# Mutating a minibinder against a Deinococci purine nucleoside phosphorylase

The target was a purine nucleoside phosphorylase from Deinococci, possibly one domain of the full protein.

Target sequence: MVPLLTTPLPTPHGFTTREGGVSQGPYGSLNLSAATGDDPQKVAENQRRVLAAFGYPPVAGLKQVHGVEVHLVEGPGVWEGDGLLTRTPGLLLRVGVADCYPLLLYRPEGLVGALHAGWRGVVGGILPRALERIAALGLDPTETHLAIGPGIGGGCYQVGEEVAGRFQEVGLPTFTPDPKAPGRYLLDLEKALLLQARRAGLKEERIYWVGLCTHCDPRLFSHRRDRGQTGRMWGLVMLASRHG

Starting 65-residue minibinder: MVLAAYPDLDAPGPRYVVIIADAPDDPKVIEVYVAEEYADSPDGKYLAAVVEEDGERKLIVLPQR

Structure prediction before any mutation:
């Protein structure tokens, strides 16, 4: 019953929206984090509804720190960092977002990944880092499928000169001056991620993106739009279970 | 029967464990418990968990799949 945004990524996956849950007020309705201050019992029911769509699989998740660490994991648990990879069929990888970009990775040889990418992770190179880990496993990273979920759009993501400068320094000039605010810039993280994927040699037909701005689309939670009083969404991916 | 059990990674303060299970008296009903902790039985056939209900701690025991 939970609506999920999907892409042509050829593995079970999805991105949640704010719809299909039991939370109310600023968390209405499918808030997936009790750290927001929402009722833990409502959050648990929302989580149940999402997991039902995947057959209640074991879950690997993250204590996210806006860094670039990517873990290769073999079973359920919690890792500190912002990315997960697994070769374990039936293990659901989970990242949490509100404005930051969830990224999903897939290899037909039997590997999936999930990354949490805010501006610090993007500029720090979490996507290149994940591709390096794939290469270290003996897989050509250019054959990787990438799905980019919803996140705060370039027309809505005002940042300061320091942030824009860091993006310039690393060759990700995906920002423009904000004409309404001298000294501020509008940063396009989605464009930066697409640029990183293309520079890594990913095939264009294997890069998918949802293309929705969390700030603009009322069906999505947005930390920036709602001044921090909002819910959280998930990006989810797994290798299909071979045994039923 | 237990369908899923995992820590709620985003909860502030004491960590919650989320347990999703079929109701013992109606397998078409899914119940969700927010528990302080859980443990598997030594043979793996059951999960025991401590939940709070109406301000009182309660031990529940659920069969595992």
């Amino acid at each position: 019953m939970v609506p999920l945004l999907t892409t042509p990524l050829p593995t079970p996956h999805g991105f949640t929206t704010r719809e299909g849950g039991v939370s109310q007020g600023p968390y209405g309705s499918l808030n997936l984090s009790a750290a927001t201050g929402d009722d833990p019992q409502k959050v648990a029911e929302n989580q149940r509804r999402v997991l039902a769509a995947f057959g209640y699989p074991p879950v690997a998740g993250l204590k996210q720190v806006h860094g670039v660490e990517v873990h290769l994991v073999e079973g359920p648990g919690v890792w500190e960092g912002d990315g997960l990879l697994t070769r374990t069929p039936g293990l659901l990888l989970r990242v949490g977002v509100a404005d930051c970009y969830p990224l999903l990775l897939y290899r037909p040889e039997g590997l999936v990944g999930a990354l949490h990418a805010g501006w610090r992770g993007v500029v720090g190179g979490i996507l290149p880092r994940a591709l390096e880990r794939i290469a270290a496993l003996g897989l050509d990273p250019t054959e990787t499928h990438l799905a980019i979920g919803p996140g705060i759009g370039g027309g809505c993501y005002q940042v300061g000169e320091e942030v824009a400068g860091r993006f310039q320094e690393v060759g990700l000039p995906t920002f423009t001056p904000d004409p309404k605010a001298p000294g501020r810039y509008l940063l396009d993280l989605e464009k930066a991620l697409l640029l990183q994927a293309r520079r890594a040699g990913l095939k264009e037909e294997r890069i998918y993106w949802v293309g929705l701005c969390t700030h603009c689309d009322p069906r999505l939670f947005s930390h920036r739009r709602d001044r921090g009083q909002t819910g959280r969404m998930w990006g989810l991916v797994m290798l299909a279970s071979r045994h039923g | 029967m237990v369908l899923a059990a995992y820590p709620d990674l985003d909860a502030p303060g004491p960590r919650y464990v989320v347990i999703i299970a079929d109701a013992p008296d109606d397998p078409k009903v899914i119940e969700v418990y927010v528990a302080e902790e859980y443990a598997d039985s030594p043979d793996g056939k059951y999960l025991a968990a401590v939940v709070e209900e109406d301000g009182e701690r309660k031990l529940i025991v659920l069969p595992q799949r």

The target's site included a helical face bearing Pro40, Gln41, Ala44, Gln47, Arg48 and Leu51, loop residues Ser33 and Tyr56, and strand residues Val59, Val78, Arg94 and Trp234.

All structures and effects on binding were computed from a model's assessment of the interface, and none was measured. Each mutant was made from, and compared with, the best binder so far, called the parent.

## 1. Leu3Ile

Leu3, in the binder's first strand, rested against target Tyr56. The bottom line on Leu3Ile was poorer predicted binding. The mutant could not be placed reliably, so it stayed unclear whether isoleucine's branch near the backbone fitted badly against the ring.

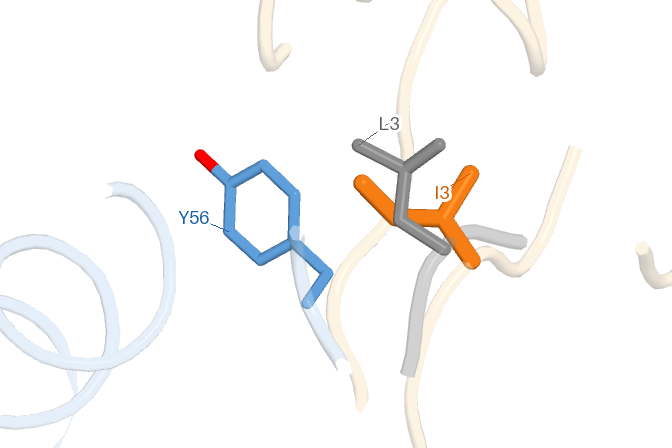
Leu3Ile beside target Tyr56, with the old side chain gray, the new one orange and target residues blue. Throughout, dashed lines are the polar contacts of just the one model drawn; the text counts only contacts that most of the models share.

## 2. Leu3Ala + Leu9Val + Asp10Asn

Besides Leu3, this changed two binder loop residues: Leu9, which touched target Val78 and Arg94, and Asp10, which met target Ser33. The mutant behaved in the model as a compromised binder, with no dependable placement. Shortening both leucines may have removed useful hydrophobic surface, but no mutation could be singled out.

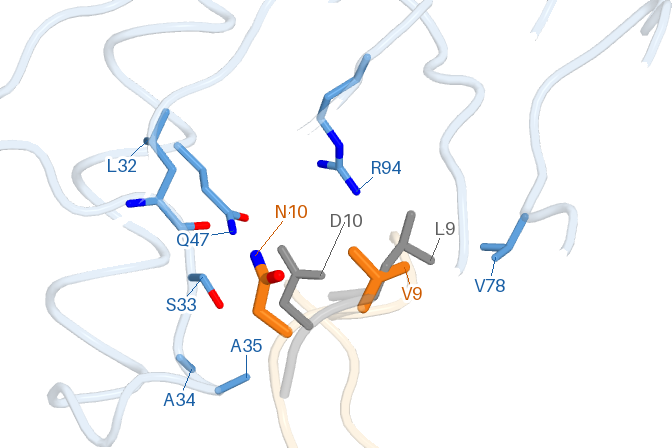
Asp10Asn and Leu9Val, overlaid on the parent's pose, near target Ser33, Val78 and Arg94.

## 3. Tyr6Asp + Arg15Glu + Val32Phe

Binder Tyr6 hydrogen-bonded to target Gln47 and leaned on Leu51, while Arg15 had no steady partner. Val32, in the third strand, met target Ala44 and Arg48 and made a backbone hydrogen bond to Gln41. With these mutations installed, the binder was predicted to be inferior. Its position was uncertain; losing one ring or crowding in another could have been responsible.

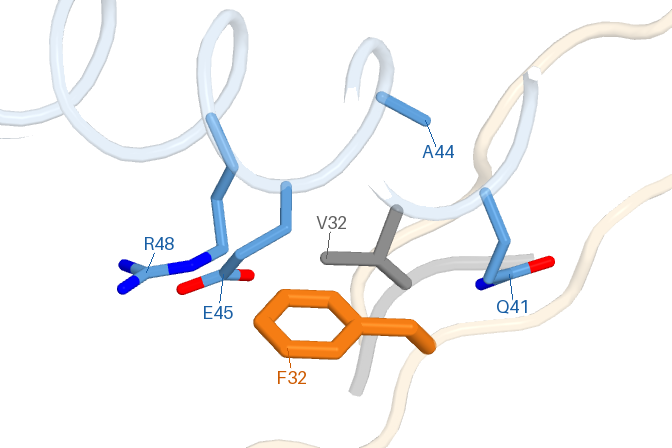
Val32Phe, overlaid on the parent's pose, near target Gln41, Ala44 and Arg48.

## 4. Leu9Met + Ile20Leu + Ile30Phe

Alongside the loop's Leu9, this altered binder strand residues Ile20 and Ile30. Both lay against target Arg48, and Ile20 also reached Tyr56. Given these mutations, the binder was expected to bind worse. No trustworthy pose emerged. All three replacements were hydrophobic, suggesting that shape mattered too.

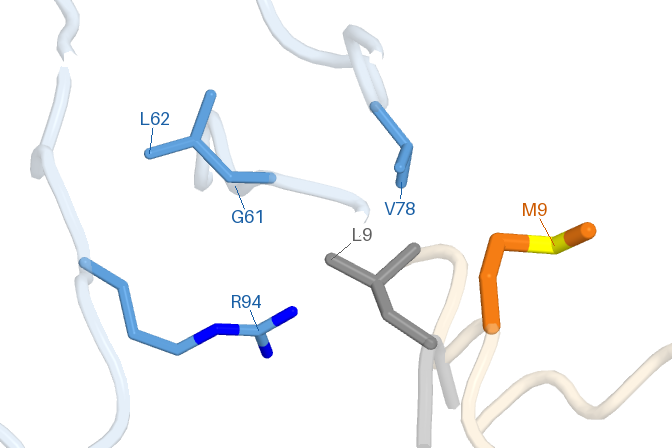
Leu9Met near target Gly61, Leu62, Val78 and Arg94.

## 5. Ile30Val

Binder Ile30 sat in the third strand against target Arg48. The verdict on Ile30Val was improved predicted binding, and it became the parent.

Val30 kept that contact. Binder Leu9 left target Val78 for Val59 and Trp234 and gained a backbone hydrogen bond to Arg94. Binder Tyr16 lost target Pro40, and binder Arg65 lost its bond to the Tyr56 backbone. Trimming a methyl group perhaps let the binder settle with its loop better seated.

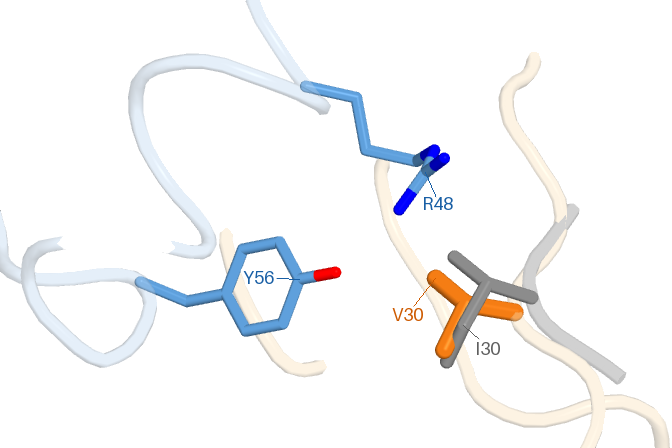
Ile30Val near target Arg48 and Tyr56.

## 6. Ala4Thr

Ala4, in the binder's first strand, only grazed target Tyr56. Ala4Thr behaved as a severely compromised binder in the prediction. Without a credible pose the cause remained open, though threonine's extra bulk may have been hard to accommodate.

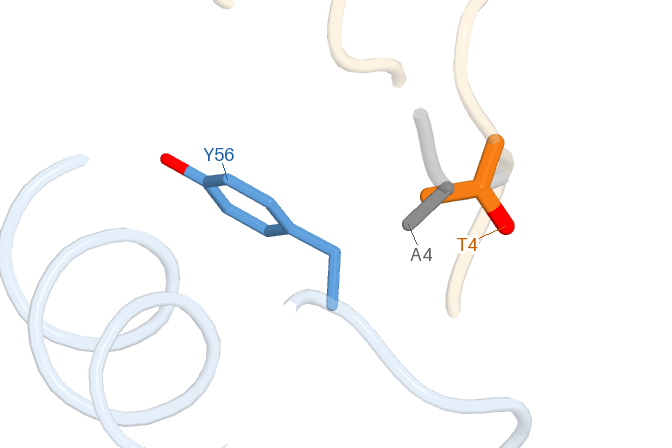
Ala4Thr beside target Tyr56.

## 7. Ile20Gln

Ile20, in the binder's second strand, nestled against target Arg48 and Tyr56. With Ile20Gln installed, the binder was predicted to be far inferior and could not be positioned with confidence. A polar amide probably made a poor partner for arginine's aliphatic stem and tyrosine's ring.

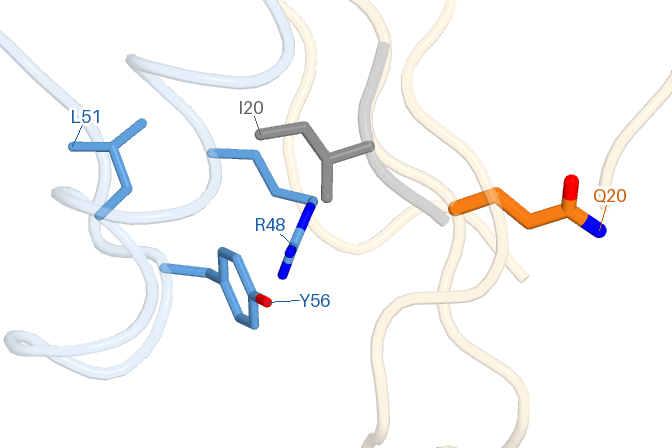
Ile20Gln, overlaid on the parent's pose, near target Arg48, Leu51 and Tyr56.

## 8. Ala11Glu

Binder loop residue Ala11 brushed target Lys63 and Val78. Given Ala11Glu, the binder was expected to bind about as before, so the parent stayed. Glu11 touched target Gln64, while binder Tyr6 traded target Gln47 for Val59 and hydrogen bonds to the Tyr56 and Pro57 backbones. These exchanges apparently balanced out.

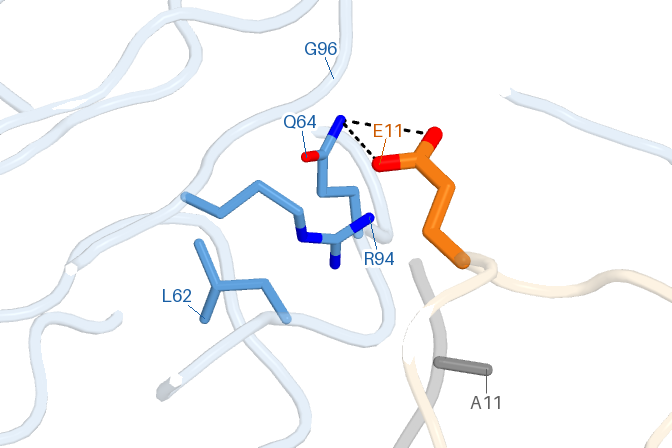
Ala11Glu, with the parent overlaid on the new pose, near target Leu62, Gln64 and Arg94.

## 9. Ala11Glu + Pro14Arg + Glu31Arg

The same loop mutation was joined by changes at binder Pro14, in the loop, and Glu31, in the third strand, neither of which steadily touched the target. The bottom line was greatly improved predicted binding, and this mutant became the parent.

Glu11 now met target Ala35, while neither new arginine found a lasting partner. Binder Arg15, Val17 and Ile19 engaged target Pro40, Ala44 and Arg48, respectively, as binder Val18 and Ile20 withdrew. This suggested that the second strand had shifted by one residue, perhaps freed by losing the rigid proline. Ala11Glu alone had been neutral, but no single mutation could be credited.

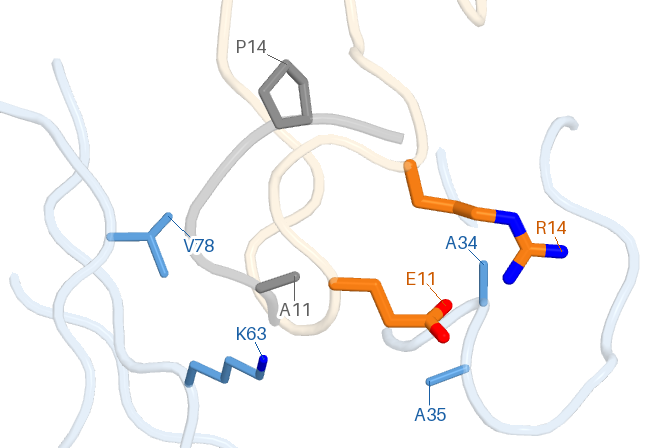
Ala11Glu and Pro14Arg, with target Ala34, Ala35, Lys63 and Val78.

## 10. Ala4Thr + Pro12Asp + Val34Ile

Binder Ala4 now had no steady partner. Pro12, in the loop, contacted target Lys63 and Val78, and Val34, in the third strand, covered target Pro40 and Gln41. The mutant behaved in the model as a badly compromised binder, with no reliable pose. Ala4Thr was already suspect, and replacing proline may also have loosened the loop.

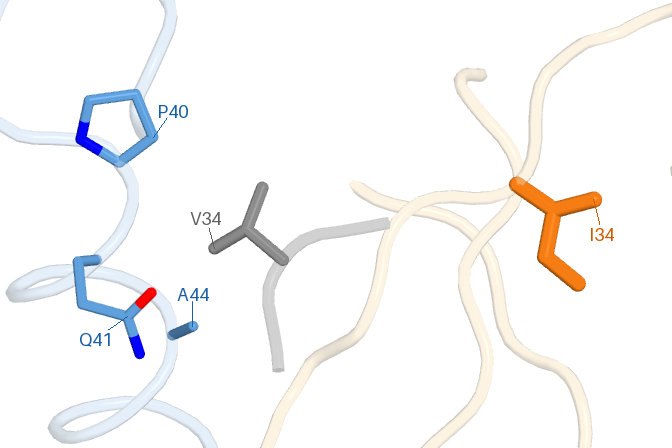
Val34Ile, overlaid on the parent's pose, near target Pro40, Gln41 and Ala44.

## 11. Leu3Ile + Leu9Trp + Val32Asp

Binder Leu3 still met target Tyr56, Leu9 lay among target Val59, Arg94 and Trp234, and Val32 faced the target helix at Ala44 and Arg48. With these mutations installed, the binder was predicted to be much inferior. Its placement was doubtful. An oversized ring or a buried charge could have added to the earlier penalty of Leu3Ile.

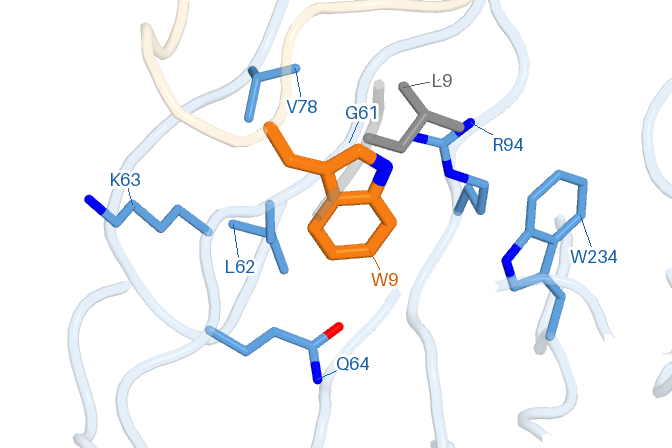
Leu9Trp near target Gly61, Val78, Arg94 and Trp234.

## 12. Ala4Thr

This mutation returned alone on the newer parent, where binder Ala4 made no steady contact. Given Ala4Thr, the binder was expected to bind far worse.

Thr4 touched target Tyr56 and hydrogen-bonded to the Pro57 backbone, and binder Pro7 reached target Val78. However, binder Leu9 moved to target Gly61 and Val78, losing Val59, Trp234 and its backbone bond to Arg94. The new local contacts seemingly came at the cost of a more valuable anchor.

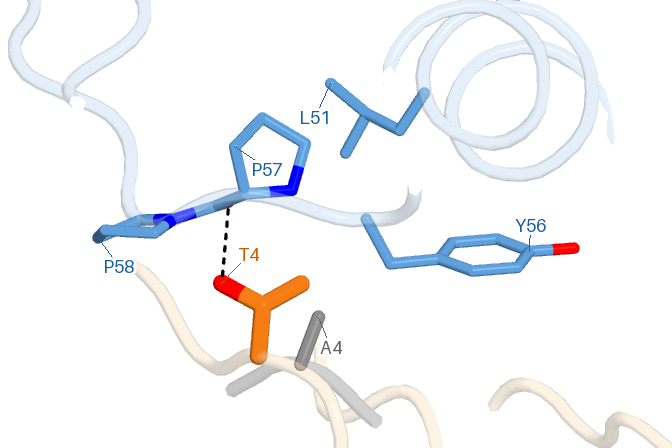
Ala4Thr near target Leu51, Tyr56, Pro57 and Pro58.

## 13. Val34Ile

Binder Val34 lay over target Pro40 and Gln41. The verdict on Val34Ile was essentially unaffected predicted binding, and the parent was retained. Ile34 kept the same partners, so this end of the helix probably had room for another methyl group without rewarding it.

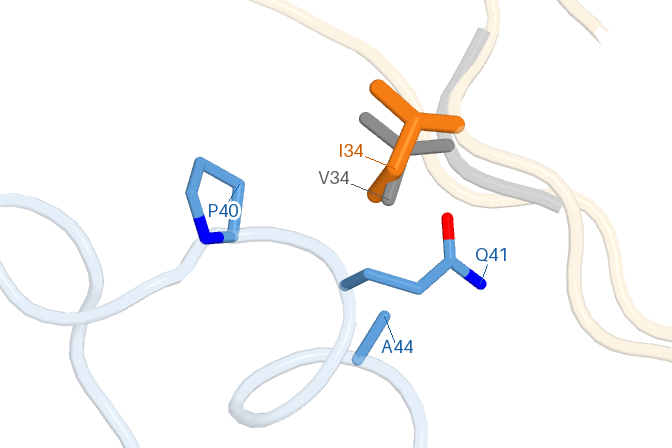
Val34Ile near target Pro40, Gln41 and Ala44.

## 14. Leu9Ile

Binder Leu9 contacted target Val59, Arg94 and Trp234, with its backbone bonded to Arg94. Leu9Ile behaved as a severely compromised binder in the prediction.

Ile9 still touched Arg94 but lost the backbone bond and exchanged Val59 and Trp234 for Gly61 and Val78. Binder Asp10 lost its salt bridge to target Arg94, and Glu11 and Pro12 lost target Ala35 and Val78, respectively. New contacts from binder Asp10 to target Ala35 and binder Arg65 to the Gly55 backbone did not compensate. The loop's seating apparently depended on leucine's particular shape.

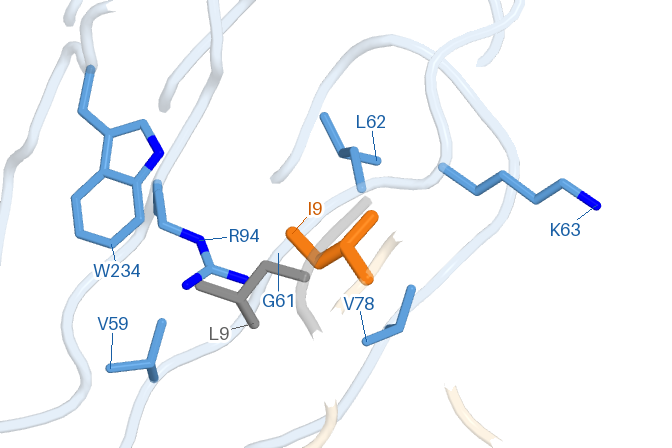
Leu9Ile near target Val59, Gly61, Val78, Arg94 and Trp234.

## 15. Arg15Glu + Val17Leu + Val34Ile

Binder Arg15 rested on target Pro40, Val17 on Ala44, and Val34 on Pro40 and Gln41. With these mutations installed, the binder was predicted to be far inferior.

Glu15 and Leu17 made no steady contacts, although Ile34 additionally reached target Ala44. Binder Ile19 lost target Arg48, Glu11 lost Ala35, and Tyr6 switched partners as in mutant 8. Since Val34Ile alone was neutral, one or both of the other mutations probably unseated the second strand.

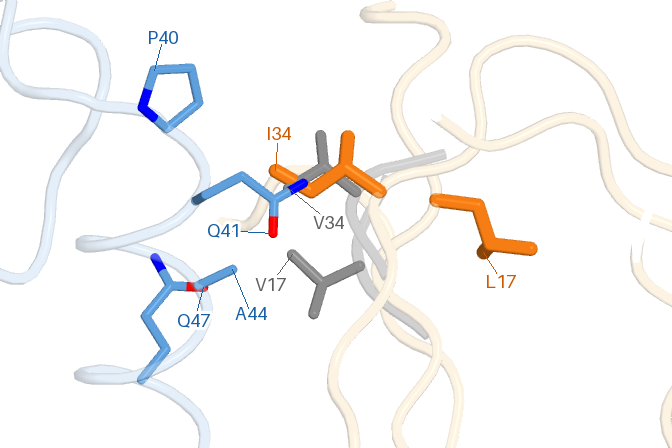
Val34Ile and Val17Leu near target Pro40, Gln41, Ala44 and Gln47.

## 16. Leu9Arg + Asp10Phe + Val17Ala

Binder Leu9 sat by target Val59, Arg94 and Trp234, Asp10 hydrogen-bonded to target Ser33 and salt-bridged Arg94, and Val17 touched target Ala44. Given these mutations, the binder was expected to bind much worse. No convincing pose was found. Adding a positive charge beside Arg94 while removing its acidic partner plausibly hurt, though the three effects were inseparable.

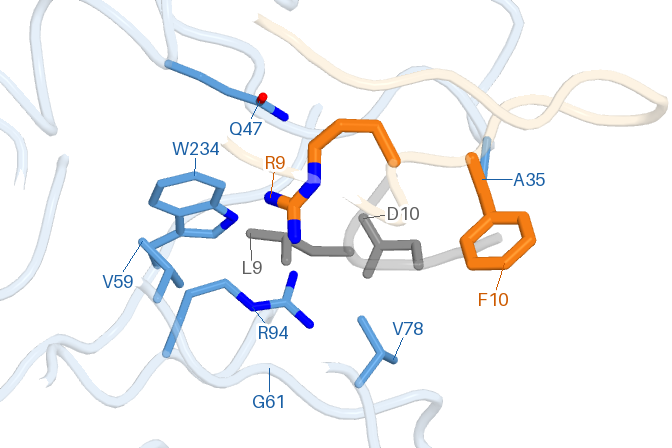
Leu9Arg and Asp10Phe, overlaid on the parent's pose, near target Ala35, Val59, Arg94 and Trp234.

## 17. Tyr16Phe

Tyr16, in the binder's second strand, no longer had a steady target contact. The bottom line on Tyr16Phe was far poorer predicted binding. Phe16 had no partner either; binder Glu11 lost target Ala35, and Tyr6 again switched as in mutant 8. These contacts did not explain so large a drop, and the hydroxyl may have mattered within the binder itself.

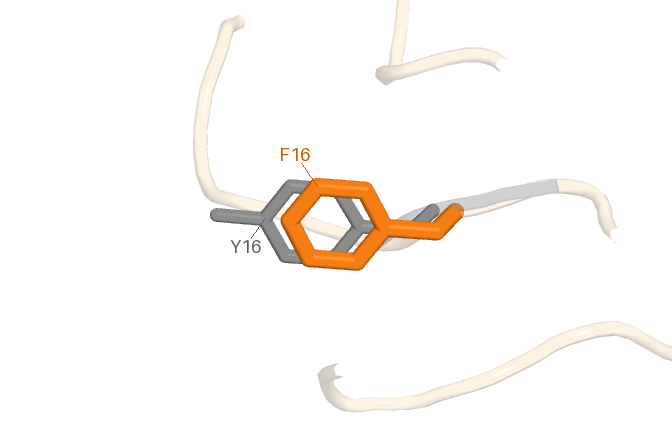
Tyr16Phe, with no target residue close enough to be drawn.

## The final design and what the target wanted

The best design was mutant 9, carrying Ala11Glu + Pro14Arg + Ile30Val + Glu31Arg. Its interface was modelled confidently, and its predicted binding was far better than the starting binder's.

Final sequence: MVLAAYPDLDEPGRRYVVIIADAPDDPKVVRVYVAEEYADSPDGKYLAAVVEEDGERKLIVLPQR

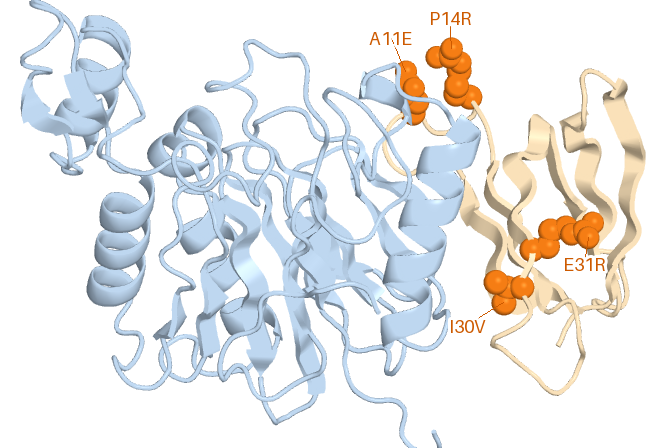
The final complex, with the target pale blue, the binder pale orange and the mutated side chains as orange spheres.

The predictions favored a binder loop with leucine at position 9, tucked against target Val59, Arg94 and Trp234, and Asp10 beside it pairing with target Ser33 and Arg94. Along the target helix, they favored compact aliphatic side chains at binder positions 17, 19, 30, 32 and 34, with Arg15 over target Pro40. Valine beat isoleucine at 30, while either served at 34. Binder Leu3 and Ile19 met target Tyr56, and binder Tyr6 bridged target Gln47 and Leu51. Glu11, Arg14 and Arg31 were favored as a set.

The predictions argued against isoleucine at binder positions 3 or 9, threonine at 4, phenylalanine at 16 and, in the earlier arrangement, glutamine at 20. Bulky or charged replacements at 9 and 32 also fared poorly, though they were tested only in combinations.